# Fitting a minibinder to an arginine-rich face of a MerR family regulator

A protein surface crowded with arginines is awkward to cover. Its positive charges need partners when water is displaced, while the hydrocarbon stems beneath them and a neighboring tyrosine offer nonpolar contact. Nearby amides and exposed backbone add a demand for well-aimed hydrogen bonds. A 94-residue minibinder faced this mixture on a MerR family transcriptional regulator from Actinomycetes. All structures and binding effects described here were predicted by a model, and experiments might show something different.

Target sequence: MPEGLRPGQLAAAAGVNQQTLRYYERRGLLAEPARTLGGHRSYPAETVTLLRAIKTAQRLGFSLAEVAELLDVRAPGVRGGADRVLADRARVKLTEVERRIAELTAVAATLREALAAGCADLVECAETPECPLPSSGRAGAGGSWRGQPGT

Starting binder: NQEWLNRLIASAQRALFRELSKVVRRFAGTGDPDGYDVAMDFAIDRVSRRHMDRLERYARRQRLPERQAEAFGQELLDAQQEFIDAFMAAVAAN

In silico complex, binder last:
């Protein structure tokens, strides 16, 4: 059976468009494909699995730079250790996500306390023009952790 | 930044129109579908690389956050693919 996939077949099988294939090649996430005698790009069939893994990693919040780093640690001489390295990088990402959840949870708790006391303060402050709100929320952010330090 | 990206996309679409039209004219009446497919692939690749180079240079100069630069890259790629699909459909309906 032929093992090579044309770009259109690969893109369809992996759920990406063909320009994304060219971009992943440029970024080093995919090797440049072999070309047939007729000059057509030909991709190994296992490339579908790699593309799906790249998409999954991006969906989990890894940047393309982080994905490229994960792929670099899959060097052939470390095949037996690649699963442990991937697991280690996933643990690092999970720790980052858990830290962010804890931060947001703390913000939510602060907002609840402010509403409980701030609804009384807000009503009282609405009768005075100078009432500051503590970290009043735009949705999803207290001022202390927006991208503008000092707010 | 979005305005710049919109201009880059328009530039890519114009370049695709020019370069793919050249391939269509070059292979008209030749009866060489493999040569046509390969020439189309090379033309698309040249335009794609050139415009992605421009995006990357812009992102570095503006010090765009990595995720924003990646989002811009994806938007450029999607727009190029949409244009290529429309172009090929129009040629096929010829």
């Amino acid at each position: 059976m032929p093992e090579g996939l044309r770009p259109g077949q690969l893109a369809a099988a992996a759920g990406v468009n063909q320009q994304t294939l060219r971009y992943y090649e440029r970024r080093g996430l995919l090797a440049e494909p072999a070309r047939t005698l007729g000059g057509h790009r030909s991709y190994p069939a296992e490339t579908v699995t790699l593309l799906r893994a790249i998409k999954t990693a991006q969906r989990l919040g890894f940047s393309l730079a982080e994905v490229a780093e994960l792929l670099d640690v899959r060097a052939p001489g470390v095949r037996g250790g690649a699963d442990r390295v991937l697991a280690d990088r996933a643990r690092v990402k999970l720790t980052e996500v858990e830290r962010r959840i804890a931060e947001l949870t703390a913000v939510a708790a602060t907002l609840r306390e402010a509403l409980a006391a701030g609804c009384a303060d807000l009503v009282e402050c609405a009768e005075t023009p100078e009432c500051p709100l503590p970290s009043s929320g735009r949705a999803g952010a207290g001022g202390s952790w927006r991208g503008q330090p000092g707010t | 930044n979005q305005e710049w990206l919109n201009r880059l996309i328009a530039s890519a679409q114009r370049a695709l129109f020019r370069e793919l039209s050249k391939v269509v004219r070059r292979f008209a009446g030749t009866g060489d579908p493999d040569g046509y497919d390969v020439a189309m692939d090379f033309a698309i690749d040249r335009v794609s690389r050139r415009h992605m180079d421009r995006l990357e240079r812009y992102a570095r100069r503006q010090r765009l956050p990595e995720r924003q630069a990646e989002a811009f890259g994806q938007e450029l790629l999607d727009a190029q693919q949409e244009f290529i699909d429309a172009f090929m459909a129009a040629v096929a309906a010829n």

The binder's helix 2 lay along the target's Arg22, Arg26, Arg35 and Arg41. Its helix 3 ran from the target's loop at Gly61 and Ser63 to a polar patch around Asn17 and Gln19. Each mutant was built from and compared with the reference, meaning the best design up to that point.

## The rim of the interface

Asp34Thr, in helix 2, ranked about level with the starting design. Both side chains only grazed the target's His40, although a hydrogen bond appeared elsewhere, between binder Gln74 and target Thr20. The charge at this outlying position seemed to matter little, and the swap was not kept.

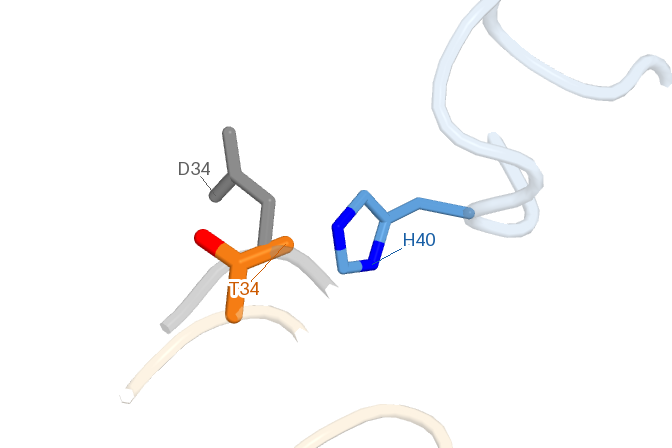
Asp34Thr beside target His40, with the old side chain in gray, the new one in orange and target residues in blue. Only one of the repeated predictions is pictured each time, with dashes for its possible hydrogen bonds; the description keeps to bonds found in a majority of the models.

Asp78Gln, in helix 3, also left the prediction essentially unchanged. Glutamine preserved the hydrogen bond to target Asn17, suggesting that a neutral polar group could do the acid's job. Binder Ser48 lost its hydrogen bond to target Gln19, and the start remained the reference.

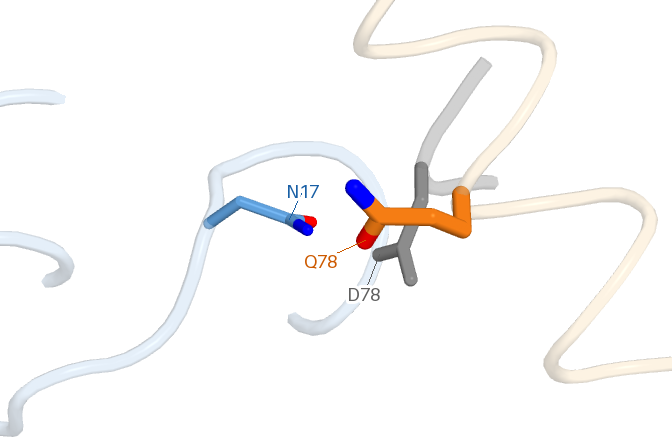
Asp78Gln next to target Asn17.

## Charged and polar contacts along both helices

The mutant combining Asp41Tyr, Arg67Asn and Glu70Tyr ranked far worse and could not be placed reliably on the target. In the reference, Asp41 formed salt bridges with target Arg22, Arg35 and Arg41, while Arg67 and Glu70 hydrogen-bonded to the target backbone at Gly61 and Leu64, respectively. Trading acids for bulky rings probably disturbed both regions, but no single swap could be blamed.

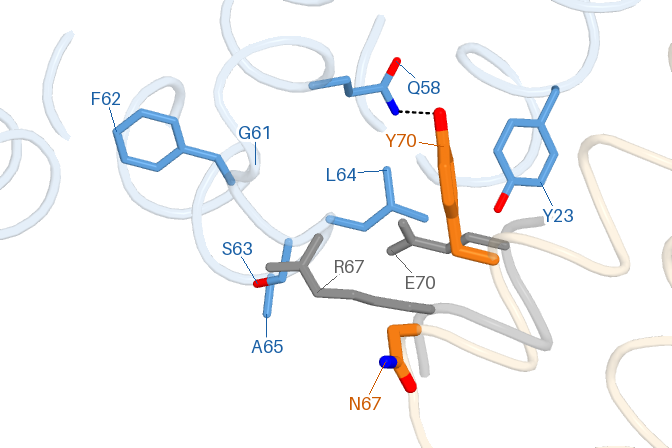
Glu70Tyr and Arg67Asn near target Tyr23, Gly61, Ser63 and Leu64.

Arg49Glu, Leu77His and Gln81His together came out far behind in the prediction, with no dependable binding geometry. Arg49 had paired with target Glu32, despite lying near the like charge of target Arg26. Leu77 had rested against target Gln19 and Tyr23, and Gln81 had bonded to the backbone of target Gln18 and Gln19. Any relief of repulsion at position 49 was apparently outweighed by the other effects.

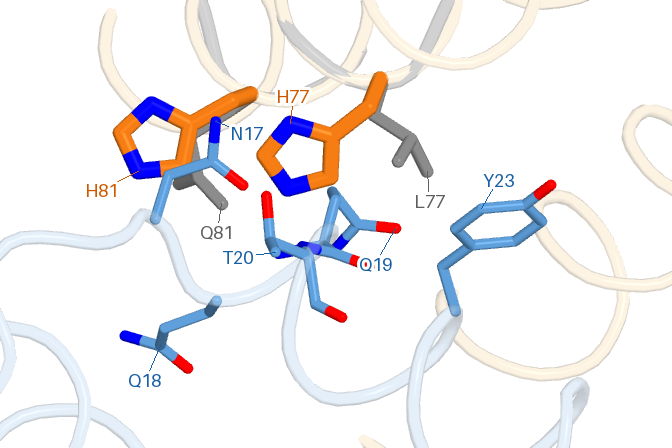
Leu77His and Gln81His, overlaid on the reference pose, with target Asn17, Gln19 and Tyr23.

With Asp34Leu, Asp45Asn and Asp78Thr, the design underperformed badly in silico, and its position on the target became uncertain. Asparagine resembles aspartate in shape but lacks the charge with which Asp45 had engaged target Arg22 and Arg41. That loss was a plausible cause, though Asp78's hydrogen bond to target Asn17 was also at stake, and the rim position had turned nonpolar.

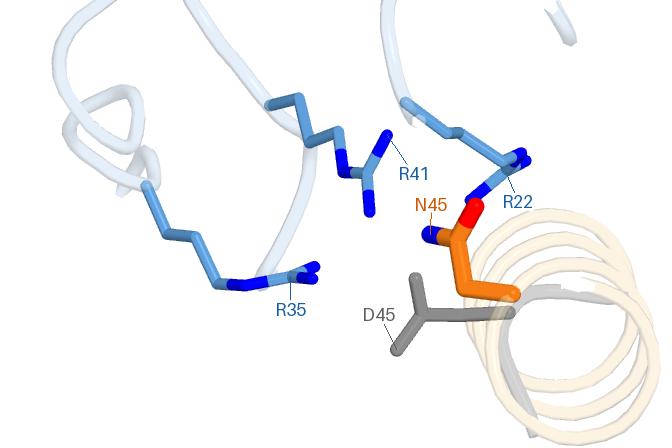
Asp45Asn, superimposed on the reference pose, among target Arg22, Arg35 and Arg41.

Phe42Tyr, Asp53Glu and Gln81Thr jointly made no appreciable difference to the ranking and were not adopted. Tyrosine lay against target Arg35 as phenylalanine had. Glu53 gave up the salt bridge to target Arg26, and Thr81 touched target Gln19 without the former backbone bonds. The binder's Asp45, Ser48 and Glu66 also lost polar links to target Arg41, Gln19 and Ser63, respectively. The contacts did not explain why these losses were tolerated.

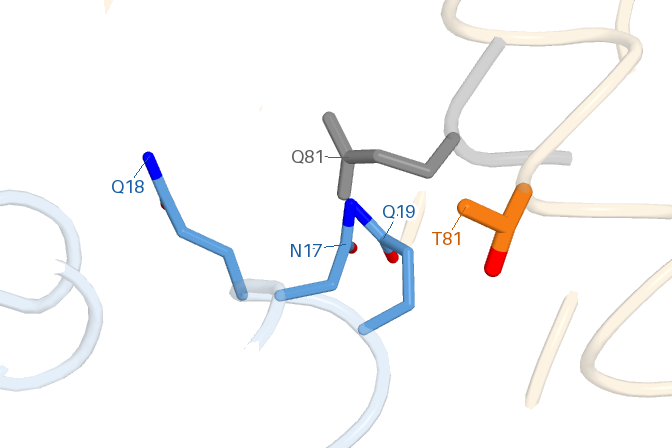
Gln81Thr with target Asn17, Gln18 and Gln19.

The set Asp45Tyr, Ser48Asn and Glu56Asn was computed to be highly unfavorable, yielding no trustworthy complex. It removed the acids that had paired with target Arg22, Arg41 and Arg26, and altered the serine bonded to target Gln19. As with Asp45Asn, a loss of negative charge facing the arginines may have contributed, but position 45 was never changed alone.

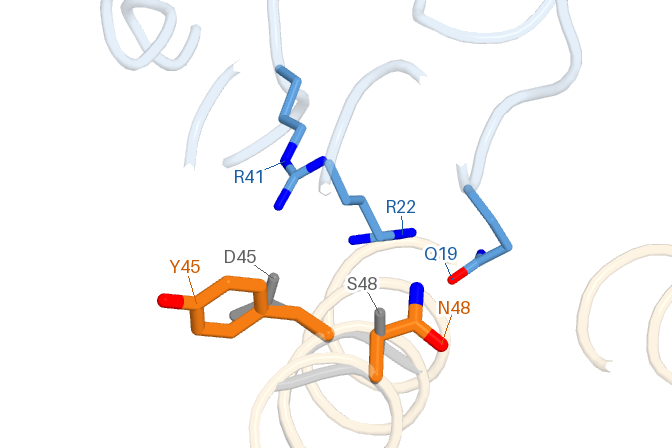
Asp45Tyr and Ser48Asn, laid over the reference pose, with target Gln19, Arg22 and Arg41.

## The backbone contacts of helix 3

Gln81His on its own ranked worse. Histidine still leaned on target Asn17 and Gln19, but the hydrogen bonds to the backbone of Gln18 and Gln19 vanished, as did the one from binder Ser48. The Thr81 mutant had lost the same bonds without falling behind, so the rigid ring may have fitted poorly, or threonine's companion swaps may have compensated.

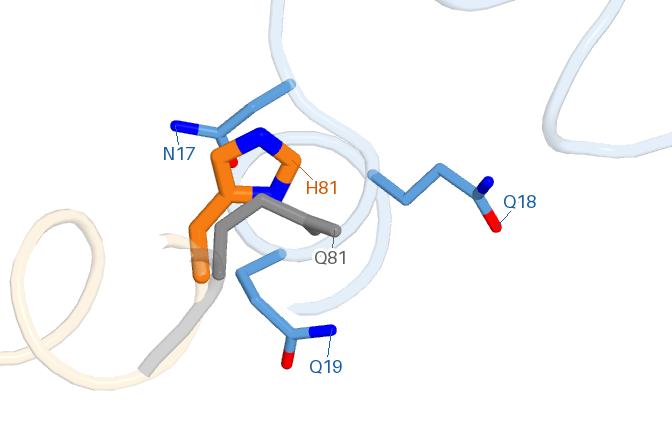
Gln81His against target Asn17, Gln18 and Gln19.

A mutant carrying Ile44Tyr, Arg67Phe and Ile84Leu was expected to be a much weaker binder, and no convincing bound arrangement emerged. The isoleucines had contacted target Arg22 and Gln19, respectively, and their replacements changed the shape offered to each. Phenylalanine also could not supply arginine's hydrogen bond to target Gly61. These effects could not be separated.

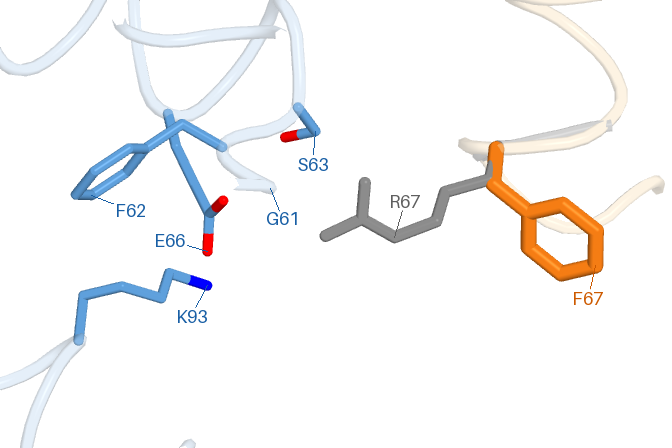
Arg67Phe, placed on the reference pose, near target Gly61, Phe62 and Lys93.

The single swap Arg67Gly came out behind in the prediction. Glycine made no lasting contact with the target, so the bond to the Gly61 backbone disappeared, and binder Glu66 let go of target Ser63. These losses, perhaps with glycine's tendency to loosen a helix, seemed to outweigh the removal of a positive charge near target Lys93.

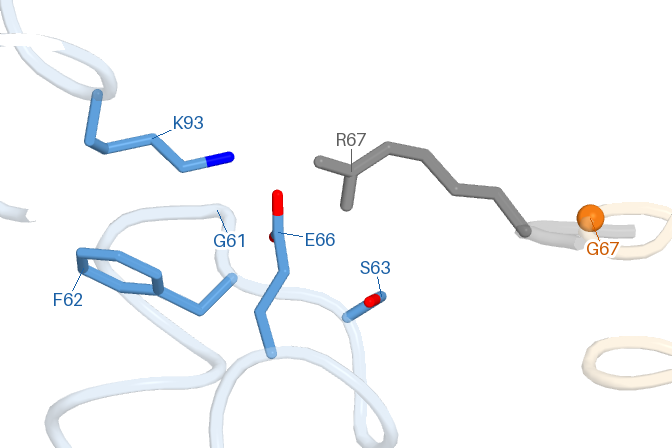
Arg67Gly with target Gly61, Ser63 and Lys93.

## Helix 2 and the arginine patch

Asp41Ile alone ranked far worse, leaving the binder without a credible placement. A branched hydrocarbon replaced the carboxylate that had sat among target Arg22, Arg35 and Arg41. Isoleucine can neither balance those charges nor accept their hydrogen bonds, which was the likely reason for so large an effect from one swap.

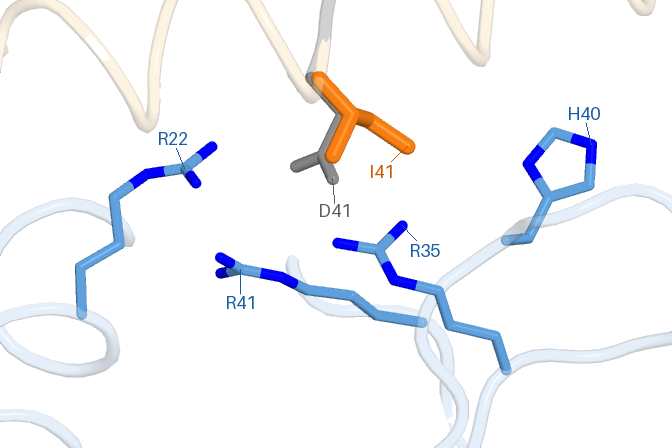
Asp41Ile, overlaid on the reference pose, amid target Arg22, Arg35, His40 and Arg41.

Asp41Glu, Glu56Asp and Leu77Asn together performed on a par with the reference in silico, so the starting design stayed in place. Glu41 lost the salt bridges and only brushed the target around Arg22 and Arg41. Asp56 still paired with target Arg26, and Asn77 still met target Gln19 and Tyr23. Set beside the isoleucine result, this suggested that negative charge at position 41 mattered more than exact pairing geometry.

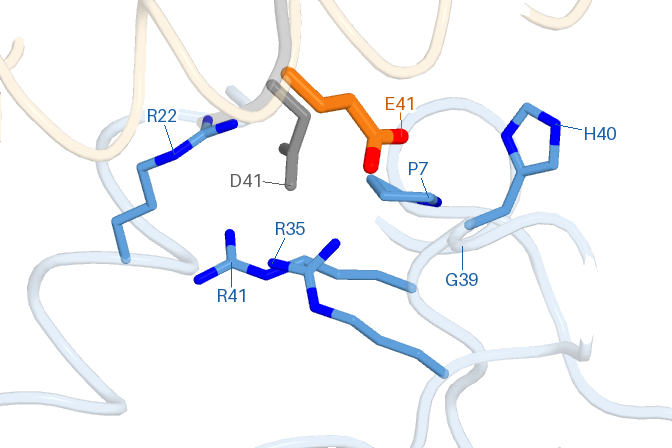
Asp41Glu with target Pro7, Arg22, Arg35, His40 and Arg41.

Met52Phe ranked far better and became the reference. Methionine had touched target Tyr23 and Arg26, and phenylalanine kept both while also reaching Arg22. A flat, rigid ring can lie against tyrosine and arginine side chains with less loss of freedom than methionine, which probably explained the gain. Elsewhere, binder Leu77 picked up target Thr20. The advantage held even though binder Glu56 lost its salt bridge to target Arg26 and binder Asp45 came near the like charge of target Glu25.

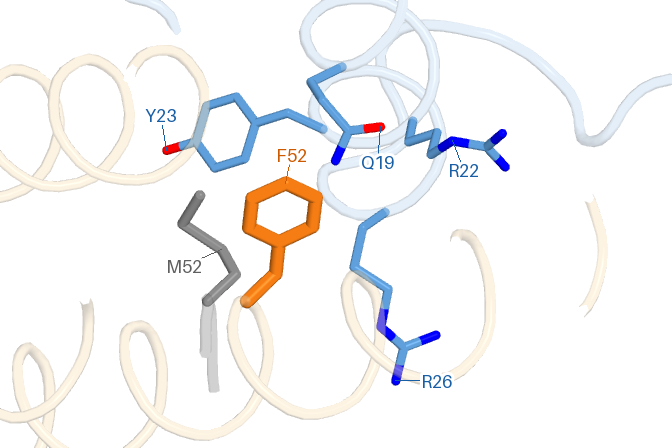
Met52Phe among target Gln19, Arg22, Tyr23 and Arg26.

## Around target Tyr23 and Ser63

Added to the Phe52 reference, Asp53Leu, Glu66Ser and Ala69Leu were computed to be unfavorable. Leu53 could not maintain the salt bridge to target Arg26, and Ser66 dropped the hydrogen bonds to target Ser63 and the Ala65 backbone. Leu69, like alanine, scarcely reached target Tyr23. Binder Glu70 gained a bond to the Ala65 backbone, but apparently too little was offered in return for the lost polar groups.

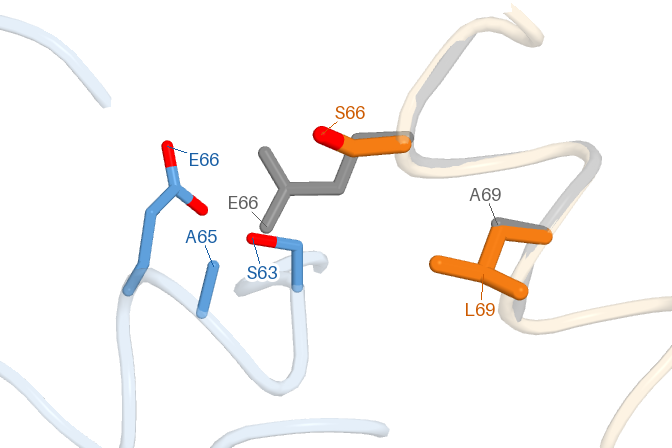
Glu66Ser and Ala69Leu beside the target's Ser63, Ala65 and Glu66.

Met40Ser, Glu66Val and Leu77Ala outperformed the reference in silico, and all were carried forward with Phe52. Position 40 had no persistent target contact before or after. Val66 merely skimmed target Ser63 and Ala65, while Ala77 kept target Gln19 but released Thr20 and Tyr23.

The new contacts came from unchanged binder residues. Glu70 formed a salt bridge with target Arg27 and a hydrogen bond to the Ala65 backbone, and Gln74 bonded to target Thr20. Smaller side chains may have let helix 3 settle differently, although none of the swaps could be credited individually.

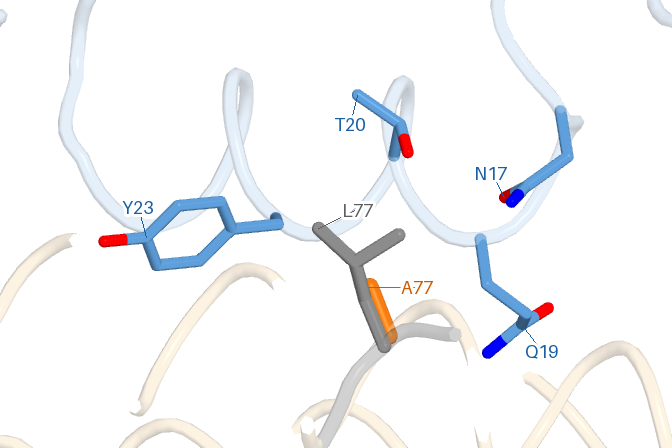
Leu77Ala facing target Asn17, Gln19, Thr20 and Tyr23.

Against this reference, Asp41Glu, Ser48His and Arg49Trp fell far behind in the prediction. Glu41 again exchanged salt bridges for glancing contacts. His48 left target Gln19 to bond with the Arg22 backbone and press against Arg22 and Tyr23. Trp49 made a backbone hydrogen bond with target Arg26 but forfeited the pairing with Glu32.

The binder's Asp45, Glu56 and Arg67 gained salt bridges, yet its Phe52 lost contact with target Arg22 and its Gln80 lost a bond to target Gln19. Since Asp41Glu had been tolerated in another setting, the rings at positions 48 and 49 were reasonable suspects.

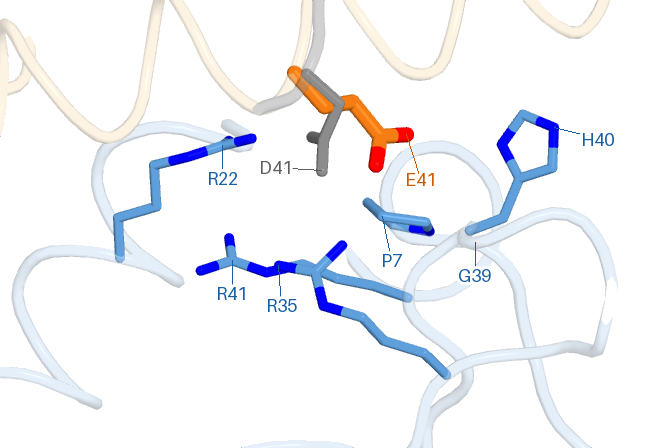
Asp41Glu surrounded by target Arg22, Arg35, Gly39, His40 and Arg41.

Arg67Gly, Gln74Phe and Gln80Glu ranked roughly even with the reference and were not retained. Gly67 again lost the bond to target Gly61, while Glu80 engaged target Gln19 as glutamine had. Phe74 traded a hydrogen bond to target Thr20 for packing against Thr20, Tyr23, Tyr24 and Leu64. Because Arg67Gly alone had been unfavorable earlier, this broader nonpolar contact may have offset its cost.

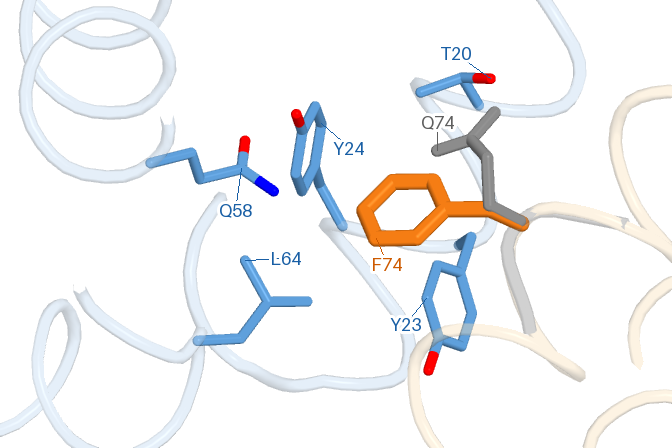
Gln74Phe with target Thr20, Tyr23, Tyr24 and Leu64.

## The interface as a whole

The best design carried Met40Ser, Met52Phe, Glu66Val and Leu77Ala, and it was expected to be a much stronger binder than the start, with a confidently predicted interface.

Its sequence: NQEWLNRLIASAQRALFRELSKVVRRFAGTGDPDGYDVASDFAIDRVSRRHFDRLERYARRQRLPVRQAEAFGQELADAQQEFIDAFMAAVAAN

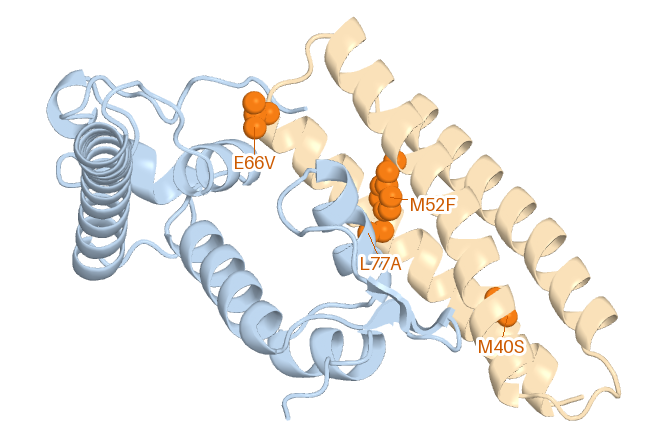
The whole final complex, with the target in pale blue, the binder in pale orange and side chains that differ from the start as orange spheres.

On helix 2, the predictions favored acids facing the target's arginines and an aromatic ring beside them. The clearest evidence was for negative charge at binder position 41 and for phenylalanine at 52, against target Arg22, Tyr23 and Arg26. Asp45, Arg49 and Asp53 supplied further salt bridges, though they were only ever swapped in combinations.

On helix 3, the predictions favored polar side chains able to reach the target's backbone, namely Arg67, Glu70 and Gln81. Alanine was enough at position 77, and position 66 did not need an acid, at least when both changed along with Met40Ser. Positions 34 and 78 each accepted a neutral polar replacement.

The swaps to avoid, by the same predictions, were a hydrophobic residue at 41, histidine at 81 and an uncompensated glycine at 67. Combinations that removed the acid at 45 or crowded rings into 48 and 49 also ranked far worse.